The surface that the binder covers on the CHAD domain-containing protein of Arthrobacter sp. is almost entirely helical, with nonpolar side chains set among polar and charged ones. All structures and binding effects described here are predicted by computation, and none has been measured.

Target sequence: MALLASRPAHKVVPKLIRRDVKRLRNAVREAKDHPAGTSDHPTLHQARKDGKRLRYAAEAATPVNRERATRLADAAHGIQKILGDHQDSVVTRDLLRRLGAQAFLQGENGFSYGRLHAREEYTALDAEARFHREWKNFHSPSLGK

Starting binder sequence: MTSEEILEELAEFVDWDTGPPKVRRYIAARIEEASDGFDSPESQRLLLVAAAKAYRKAWKAEE

The two are predicted to dock like this:
Amino acid sequence: MALLASRPAHKVVPKLIRRDVKRLRNAVREAKDHPAGTSDHPTLHQARKDGKRLRYAAEAATPVNRERATRLADAAHGIQKILGDHQDSVVTRDLLRRLGAQAFLQGENGFSYGRLHAREEYTALDAEARFHREWKNFHSPSLGK
Amino acid sequence: MTSEEILEELAEFVDWDTGPPKVRRYIAARIEEASDGFDSPESQRLLLVAAAKAYRKAWKAEE
Repeated sequence: MALLASRPAHKVVPKLIRRDVKRLRNAVREAKDHPAGTSDHPTLHQARKDGKRLRYAAEAATPVNRERATRLADAAHGIQKILGDHQDSVVTRDLLRRLGAQAFLQGENGFSYGRLHAREEYTALDAEARFHREWKNFHSPSLGK
Repeated sequence: MTSEEILEELAEFVDWDTGPPKVRRYIAARIEEASDGFDSPESQRLLLVAAAKAYRKAWKAEE
């Protein structure tokens, strides 16, 4: 009986989930409009943040629908993890470029920085490929009626 | 570079202020302990790269 009374969580949580899914989808759409291999992907970084927000919102939604909320949280976590690997490579490559330039200006051999930079480029390409494969299977289940 | 200078440089490349305080303390301590053993400019630069990777790895482990 009390279950039919005003239950703000049952109304608010699905709306918050839909909002966060829309933000993530928009960020991913923006990221797909950028060429692969560009040095800075601020839209991929934004997608990582939006995925994290969605993950936490889905975790908070388990009382509404445990199975669907858990699946959504796991999917968002997977996206967040992959995009985190990509961002790590972006940050590391920028650092390696700066340090390699410093070494060159000081008359030092820059080979180590170039080699590590190339390895990080490979890591970023791998993360982008994994993200696109994971994203193809992403869908948001309804948590409400 | 001093340990302070290495930490300042690291902070420019990672989200240092938004990371977990436990991770910040751990990485800062590791830099302080390691800086005495890295006397050359190349070894100090490579320490910075290693610290940045360790920081991001530790942060991800906290999530």

The starting design, a 63-residue minibinder, has no reliably modelled position on the target. Each trial edits the parent, meaning the best design so far, and is compared with it. Edits always name binder residues, and they are carried forward only where stated.

## Trial 1

D15R+A52K puts positive charges in a loop and in helix 3, where neither original residue has a known partner. Predicted affinity decreases. The variant also lacks a dependable pose, so contacts offer no explanation.

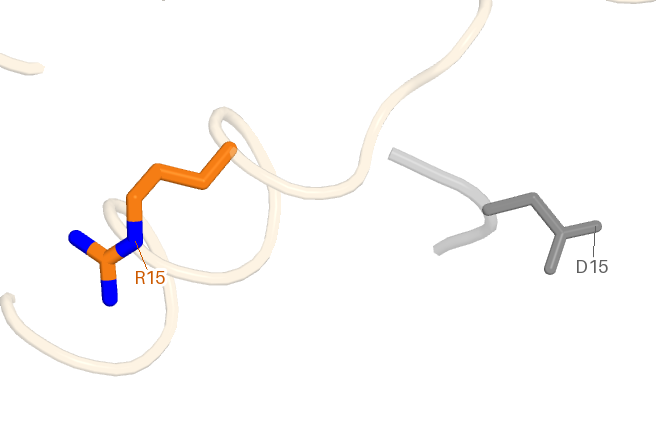
D15R, overlaid with no target residue near enough to draw; close-ups show old side chains gray, new ones orange and target residues blue. Each close-up shows one of several predicted models, with close polar atoms joined by dashes; a bond that most other predictions lack is treated as absent in the text.

## Trial 2

F13A+E42A+R45I+L46V shrinks one side chain in helix 1 and three in helix 3, all without defined contacts. Predicted binding is reduced, and the binder's placement remains uncertain.

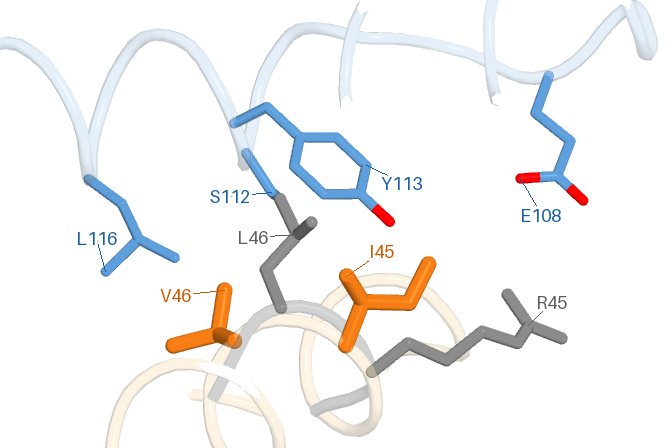
R45I+L46V in an overlay with target E108, S112, Y113 and L116.

## Trial 3

E12K+D15G+E42K+E63N removes four acidic side chains from the still unplaced parent. Predicted affinity is lower. Making the binder more positive in this way yields no convincing interface.

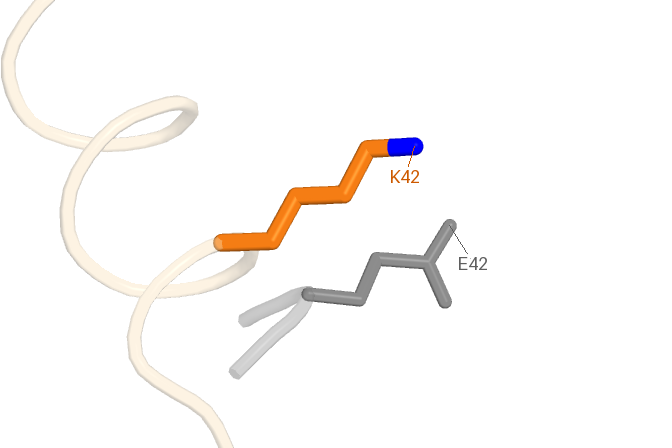
E42K, overlaid with no target residue within drawing range.

## Trial 4

E42H+R56F+K60R replaces three charged residues of helix 3, none with an established partner. Predicted affinity increases greatly, and the variant becomes the parent.

The binder now has a defined pose. H42 lies against target Y113 and hydrogen-bonds to it, F56 rests on target D88 and V91, and R60 contacts target G84 while forming a salt bridge with D88. These spaced contacts plausibly hold the helix along its length, although no single edit can take the credit.

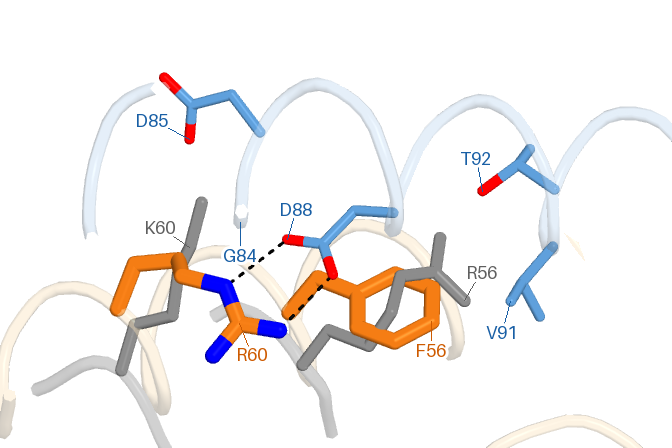
R56F+K60R beside target G84, D85, D88, V91 and T92.

## Trial 5

R25E+A52L changes an arginine with no lasting target contact and an alanine that only grazes target L95. The pair is predicted to boost binding and is carried forward.

L52 reaches target V91, T92 and L95, and binder F13 gains contact with target D94. Since E25 stays off the interface, the likelier cause is leucine covering nonpolar surface that alanine leaves open.

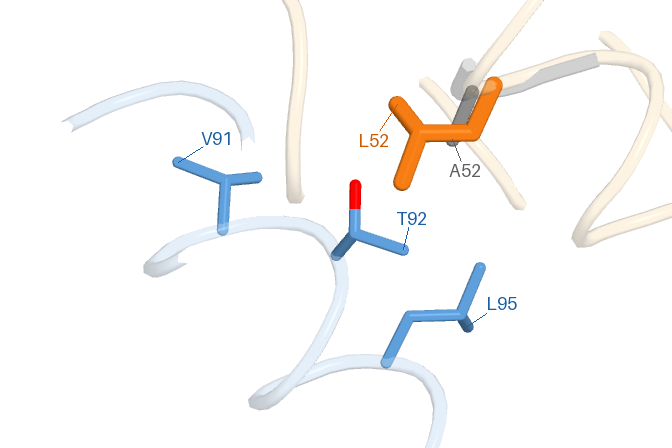
A52L with target V91, T92 and L95.

## Trial 6

V49I+E63M alters a valine resting on target L96 and the terminal glutamate, which brushes target H77, Q80 and K81. Predicted affinity decreases.

I49 spans target L95, L96 and L99, and M63 meets target K52. Binder R60 exchanges its contact with target G84 for a salt bridge to D85. Losing an acid near basic target residues may be the cost; the wider packing does not yield a net gain.

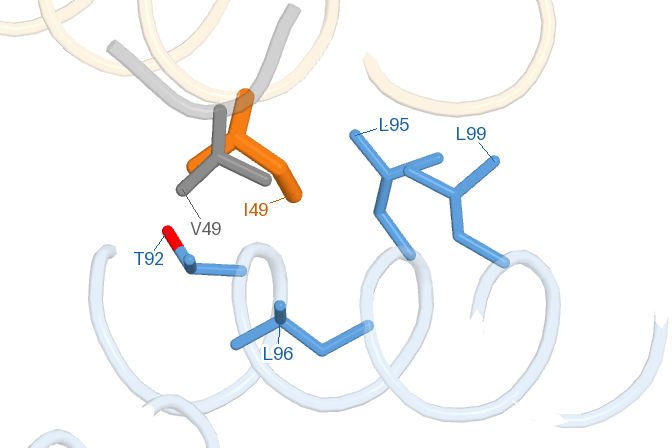
V49I near target T92, L95, L96 and L99.

## Trial 7

P41Q+L48F+V49A+R60E changes two marginal residues, P41 by target Q106 and E108 and L48 by target L95 and L99. It also replaces V49, on target L96, and R60, on target G84 and D88. Predicted binding is sharply reduced.

No reliable pose survives. Glutamate at 60 would face the acidic target D88, a plausible repulsion, though the other edits may contribute.

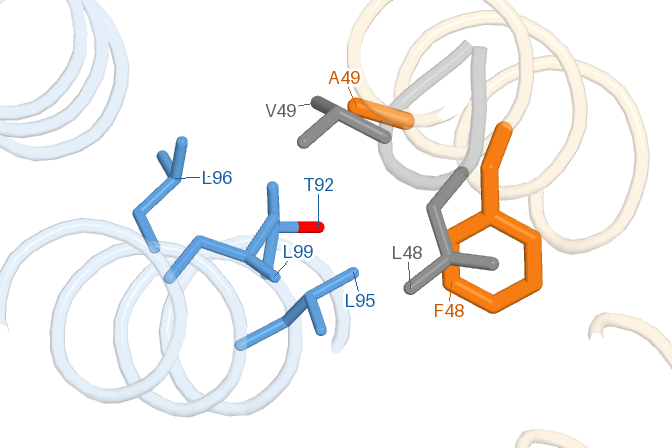
L48F+V49A superposed on the parent's pose, with target T92, L95, L96 and L99.

## Trial 8

Y26K+V49I+A50Q combines the edit over target L96 with two at positions lacking stable contacts. Predicted binding is essentially unchanged.

I49 again covers all three target leucines, K26 and Q50 find no partners, and binder R60 leaves target G84. Isoleucine seems tolerated, which points toward E63M as the liability in trial 6.

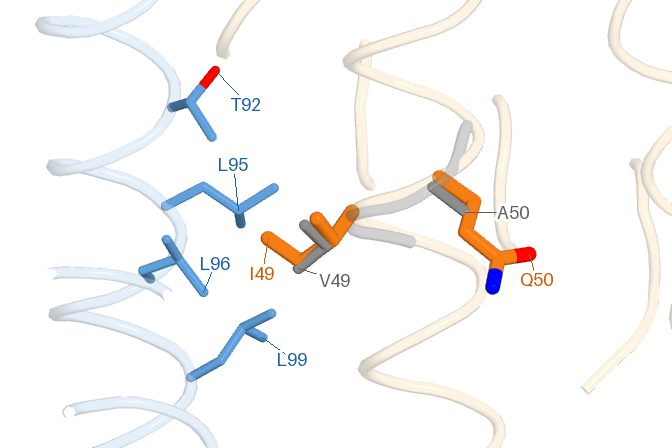
V49I+A50Q with target T92, L95, L96 and L99.

## Trial 9

F13M+R60S replaces a ring lying across target V91, D94, L95 and R98, and the arginine paired with target D88. The edits are predicted to diminish binding.

M13 retains only target L95, and S60 just skims target K81. Binder V49 gains target L95, but binder E12 loses its salt bridge to target R98. Serine's inability to pair with D88 is a likely cost.

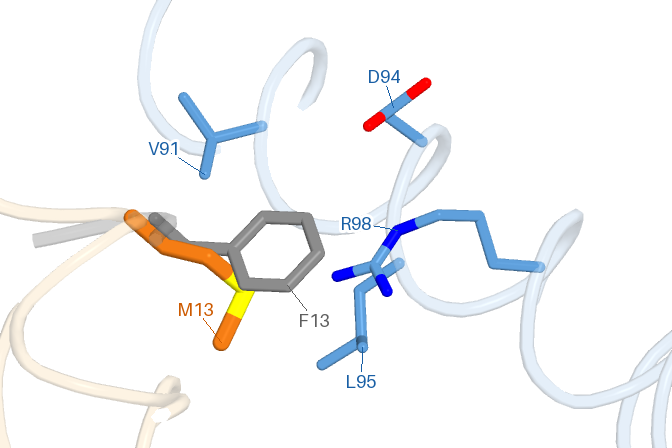
F13M beside target V91, D94, L95 and R98.

## Trial 10

E12Y+R45K+R60K changes the partners of target R98 and D88, along with the richly connected R45. That arginine lies against target L99, A103 and Y113, hydrogen-bonds to Q106 and Y113, and pairs with E108. Predicted affinity is lower.

Y12 contacts and hydrogen-bonds to target R98, without the charge pairing. K45 keeps most partners and adds target Q102, but loses A103 and the hydrogen bond to Y113. K60 bridges target D85 and D88 but leaves G84. Charge alone may not substitute for arginine's reach and broad hydrogen-bonding head.

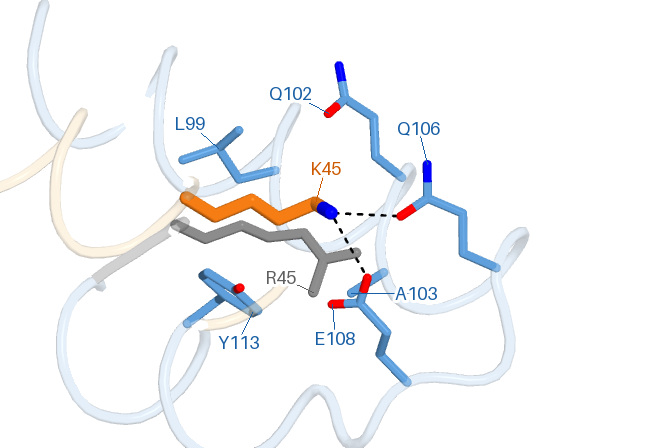
R45K among target L99, Q102, A103, Q106, E108 and Y113.

## Trial 11

V49I+W59R changes the valine on target L96 and a tryptophan with no persistent contact. Predicted affinity stays about level.

I49 touches target L96 and L99, R59 pairs with target D88, and binder R60 adds target D85. These exposed salt bridges may barely repay the cost of displacing water.

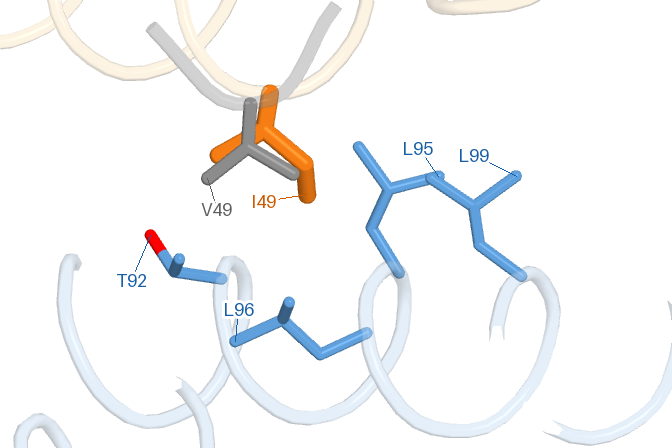
V49I with target T92, L95, L96 and L99.

## Trial 12

F56I+R60Y replaces the ring on target D88 and V91 and the arginine on target G84 and D88. Predicted affinity decreases steeply.

The binder can no longer be placed with confidence. Removing both a flat packing surface and a positive charge probably unseats this end of helix 3.

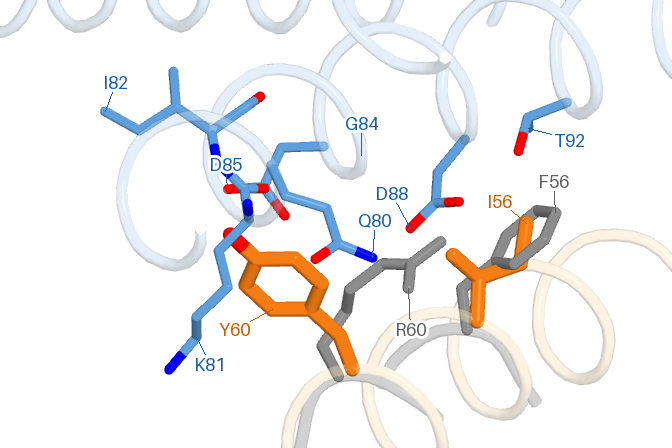
F56I+R60Y superposed on the parent's pose, near target G84, D85, D88 and T92.

## Trial 13

L48I+R60M+E63Y edits the light contact with target L95 and L99, the salt bridge to target D88, and the terminus near target H77, Q80 and K81. Predicted binding is greatly reduced.

I48 packs against target L95, M60 meets target R48 and G84, and Y63 makes a backbone hydrogen bond with target K52. Binder K53 gains target D88 and T92. These contacts apparently cannot replace the charges at 60 and 63.

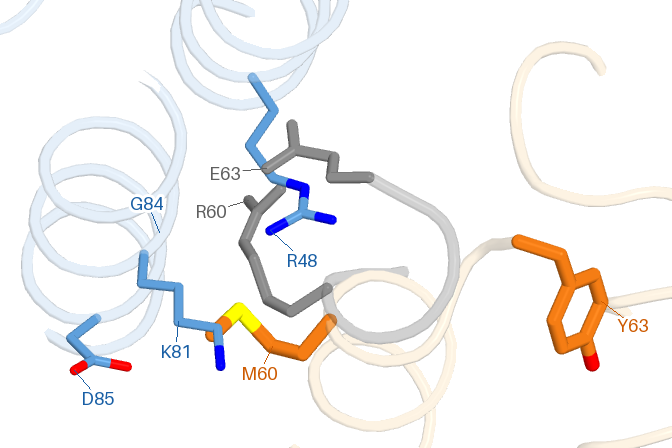
R60M+E63Y in an overlay with target R48, K81, G84 and D85.

## Trial 14

P41V+K53R+F56I changes the proline near target Q106 and E108, the lysine paired with target E120, and the ring on target D88 and V91. Predicted affinity is far lower.

The pose becomes uncertain. F56I is shared with trial 12, suggesting that a branched side chain replaces the ring poorly, although it is never tested alone.

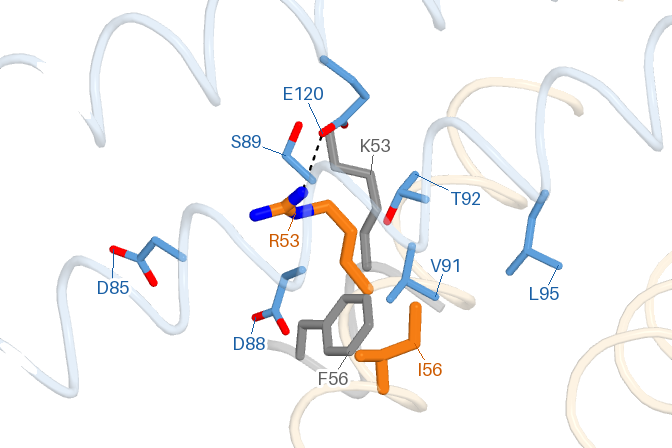
K53R+F56I near target D88, V91, T92 and E120.

## Trial 15

L48I+V49A+K53R alters two residues facing target L95, L96 and L99, plus the partner of target E120. The combination is predicted to diminish binding severely.

R53 preserves the salt bridge and I48 contacts target L95, but A49 scarcely reaches the leucines. An underfilled hydrophobic patch is a reasonable explanation, though the other two edits each appeared in another large loss.

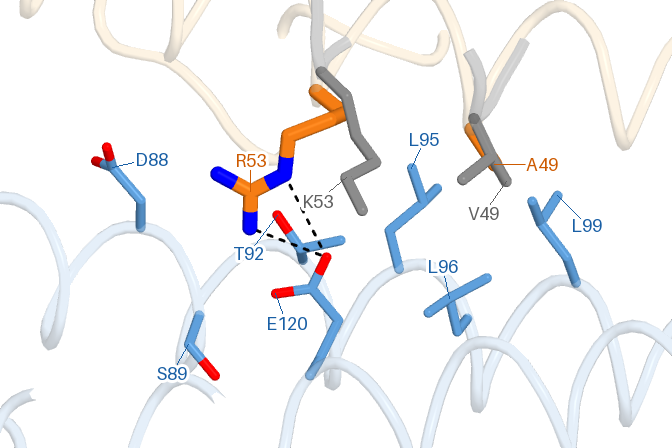
V49A+K53R with target L95, L96, L99 and E120.

## Trial 16

F13M+V49E+L52M replaces three nonpolar residues that together cover target V91, T92, D94, L95, L96 and R98. Predicted affinity decreases heavily.

No trustworthy pose remains. Glutamate at 49 is the chief suspect, because burying a charge against leucines is costly.

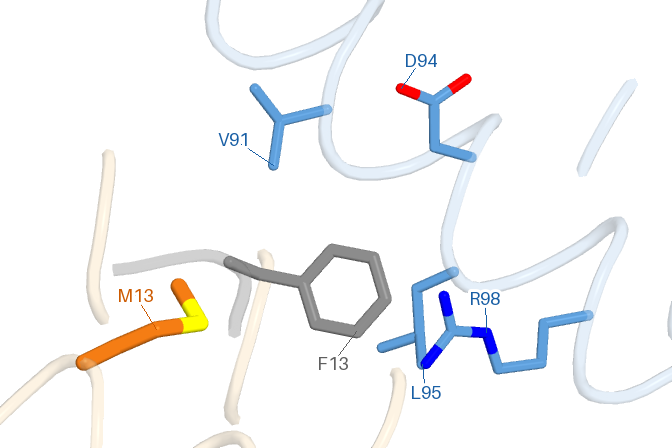
F13M superposed on the parent's pose, with target V91, D94, L95 and R98.

## Trial 17

F13L+D36A+F38K+W59R changes the ring on target V91, D94, L95 and R98, and three residues without regular target contacts. Predicted binding is improved, and this variant becomes the parent.

L13 touches only target L95, and A36, K38 and R59 have no steady partners. Binder V49 gains target L95, while binder E12 loses target R98. The contacts do not explain the gain. Similar changes around position 13 occurred in trial 9, which makes R60S the likelier culprit there.

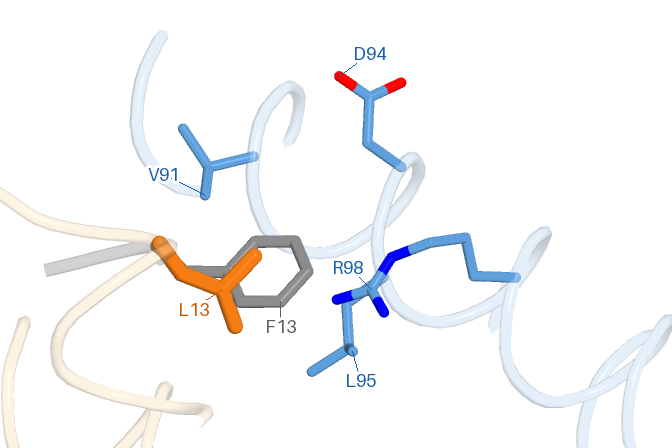
F13L beside target V91, D94, L95 and R98.

## Trial 18

H42M+R45W+L46F+F56N replaces both hydrogen-bond partners of target Y113, a leucine grazing target Y113 and L116, and the ring on target D88 and V91. Predicted affinity is much lower.

The model no longer settles on a pose, probably because both ends of the helix lose their anchoring contacts at once.

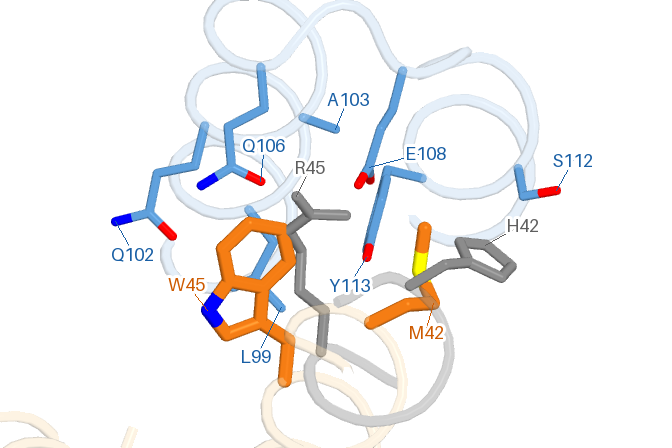
H42M+R45W near target L99, Q106, E108 and Y113.

## What the target favors

The best design is that of trial 17, which combines its edits with those of trials 4 and 5. Its interface is confidently modelled, and its predicted affinity is far higher than that of the start.

Final binder sequence: MTSEEILEELAELVDWDTGPPKVREYIAARIEEASAGKDSPHSQRLLLVAALKAYFKARRAEE

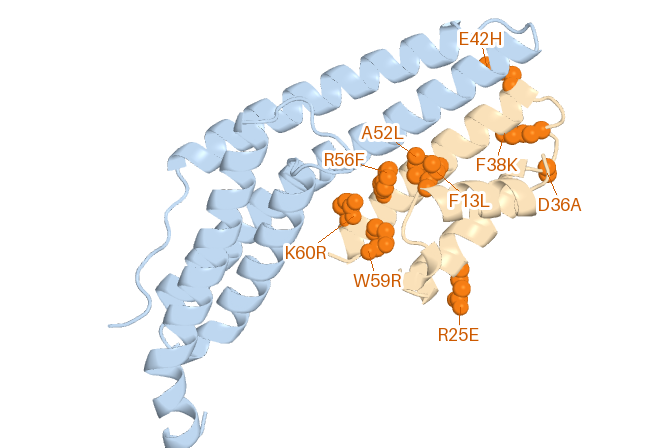
The final complex, with the target pale blue, the binder pale orange and side chains that differ from the start as orange spheres.

The predictions favor a helix with a nonpolar middle and polar anchors at both ends. In the middle, binder L48, V49 and L52, joined by L13 from helix 1, cover target L95 and its neighbors, and F56 lies on target D88 and V91. Position 49 accepts valine or isoleucine, 52 suits leucine, 56 appears to need its ring, and 13 can do without one.

At one end, the predictions favor H42 against target Y113 and R45 linking target Q106, E108 and Y113. At the other, they favor R60 paired with target D88, despite the nearby positive charge of target R48, which forms a salt bridge with binder E63. Along the flanks, binder E9 pairs with target R98 and binder K53 with target E120.

Since every trial combines edits, the cautions are inferences. Predicted binding suffers in variants that put alanine or glutamate at 49, remove F56, or replace R45, R60 or E63. Extra contacts alone do not ensure a predicted gain, so they are a poor reason to give up these anchors.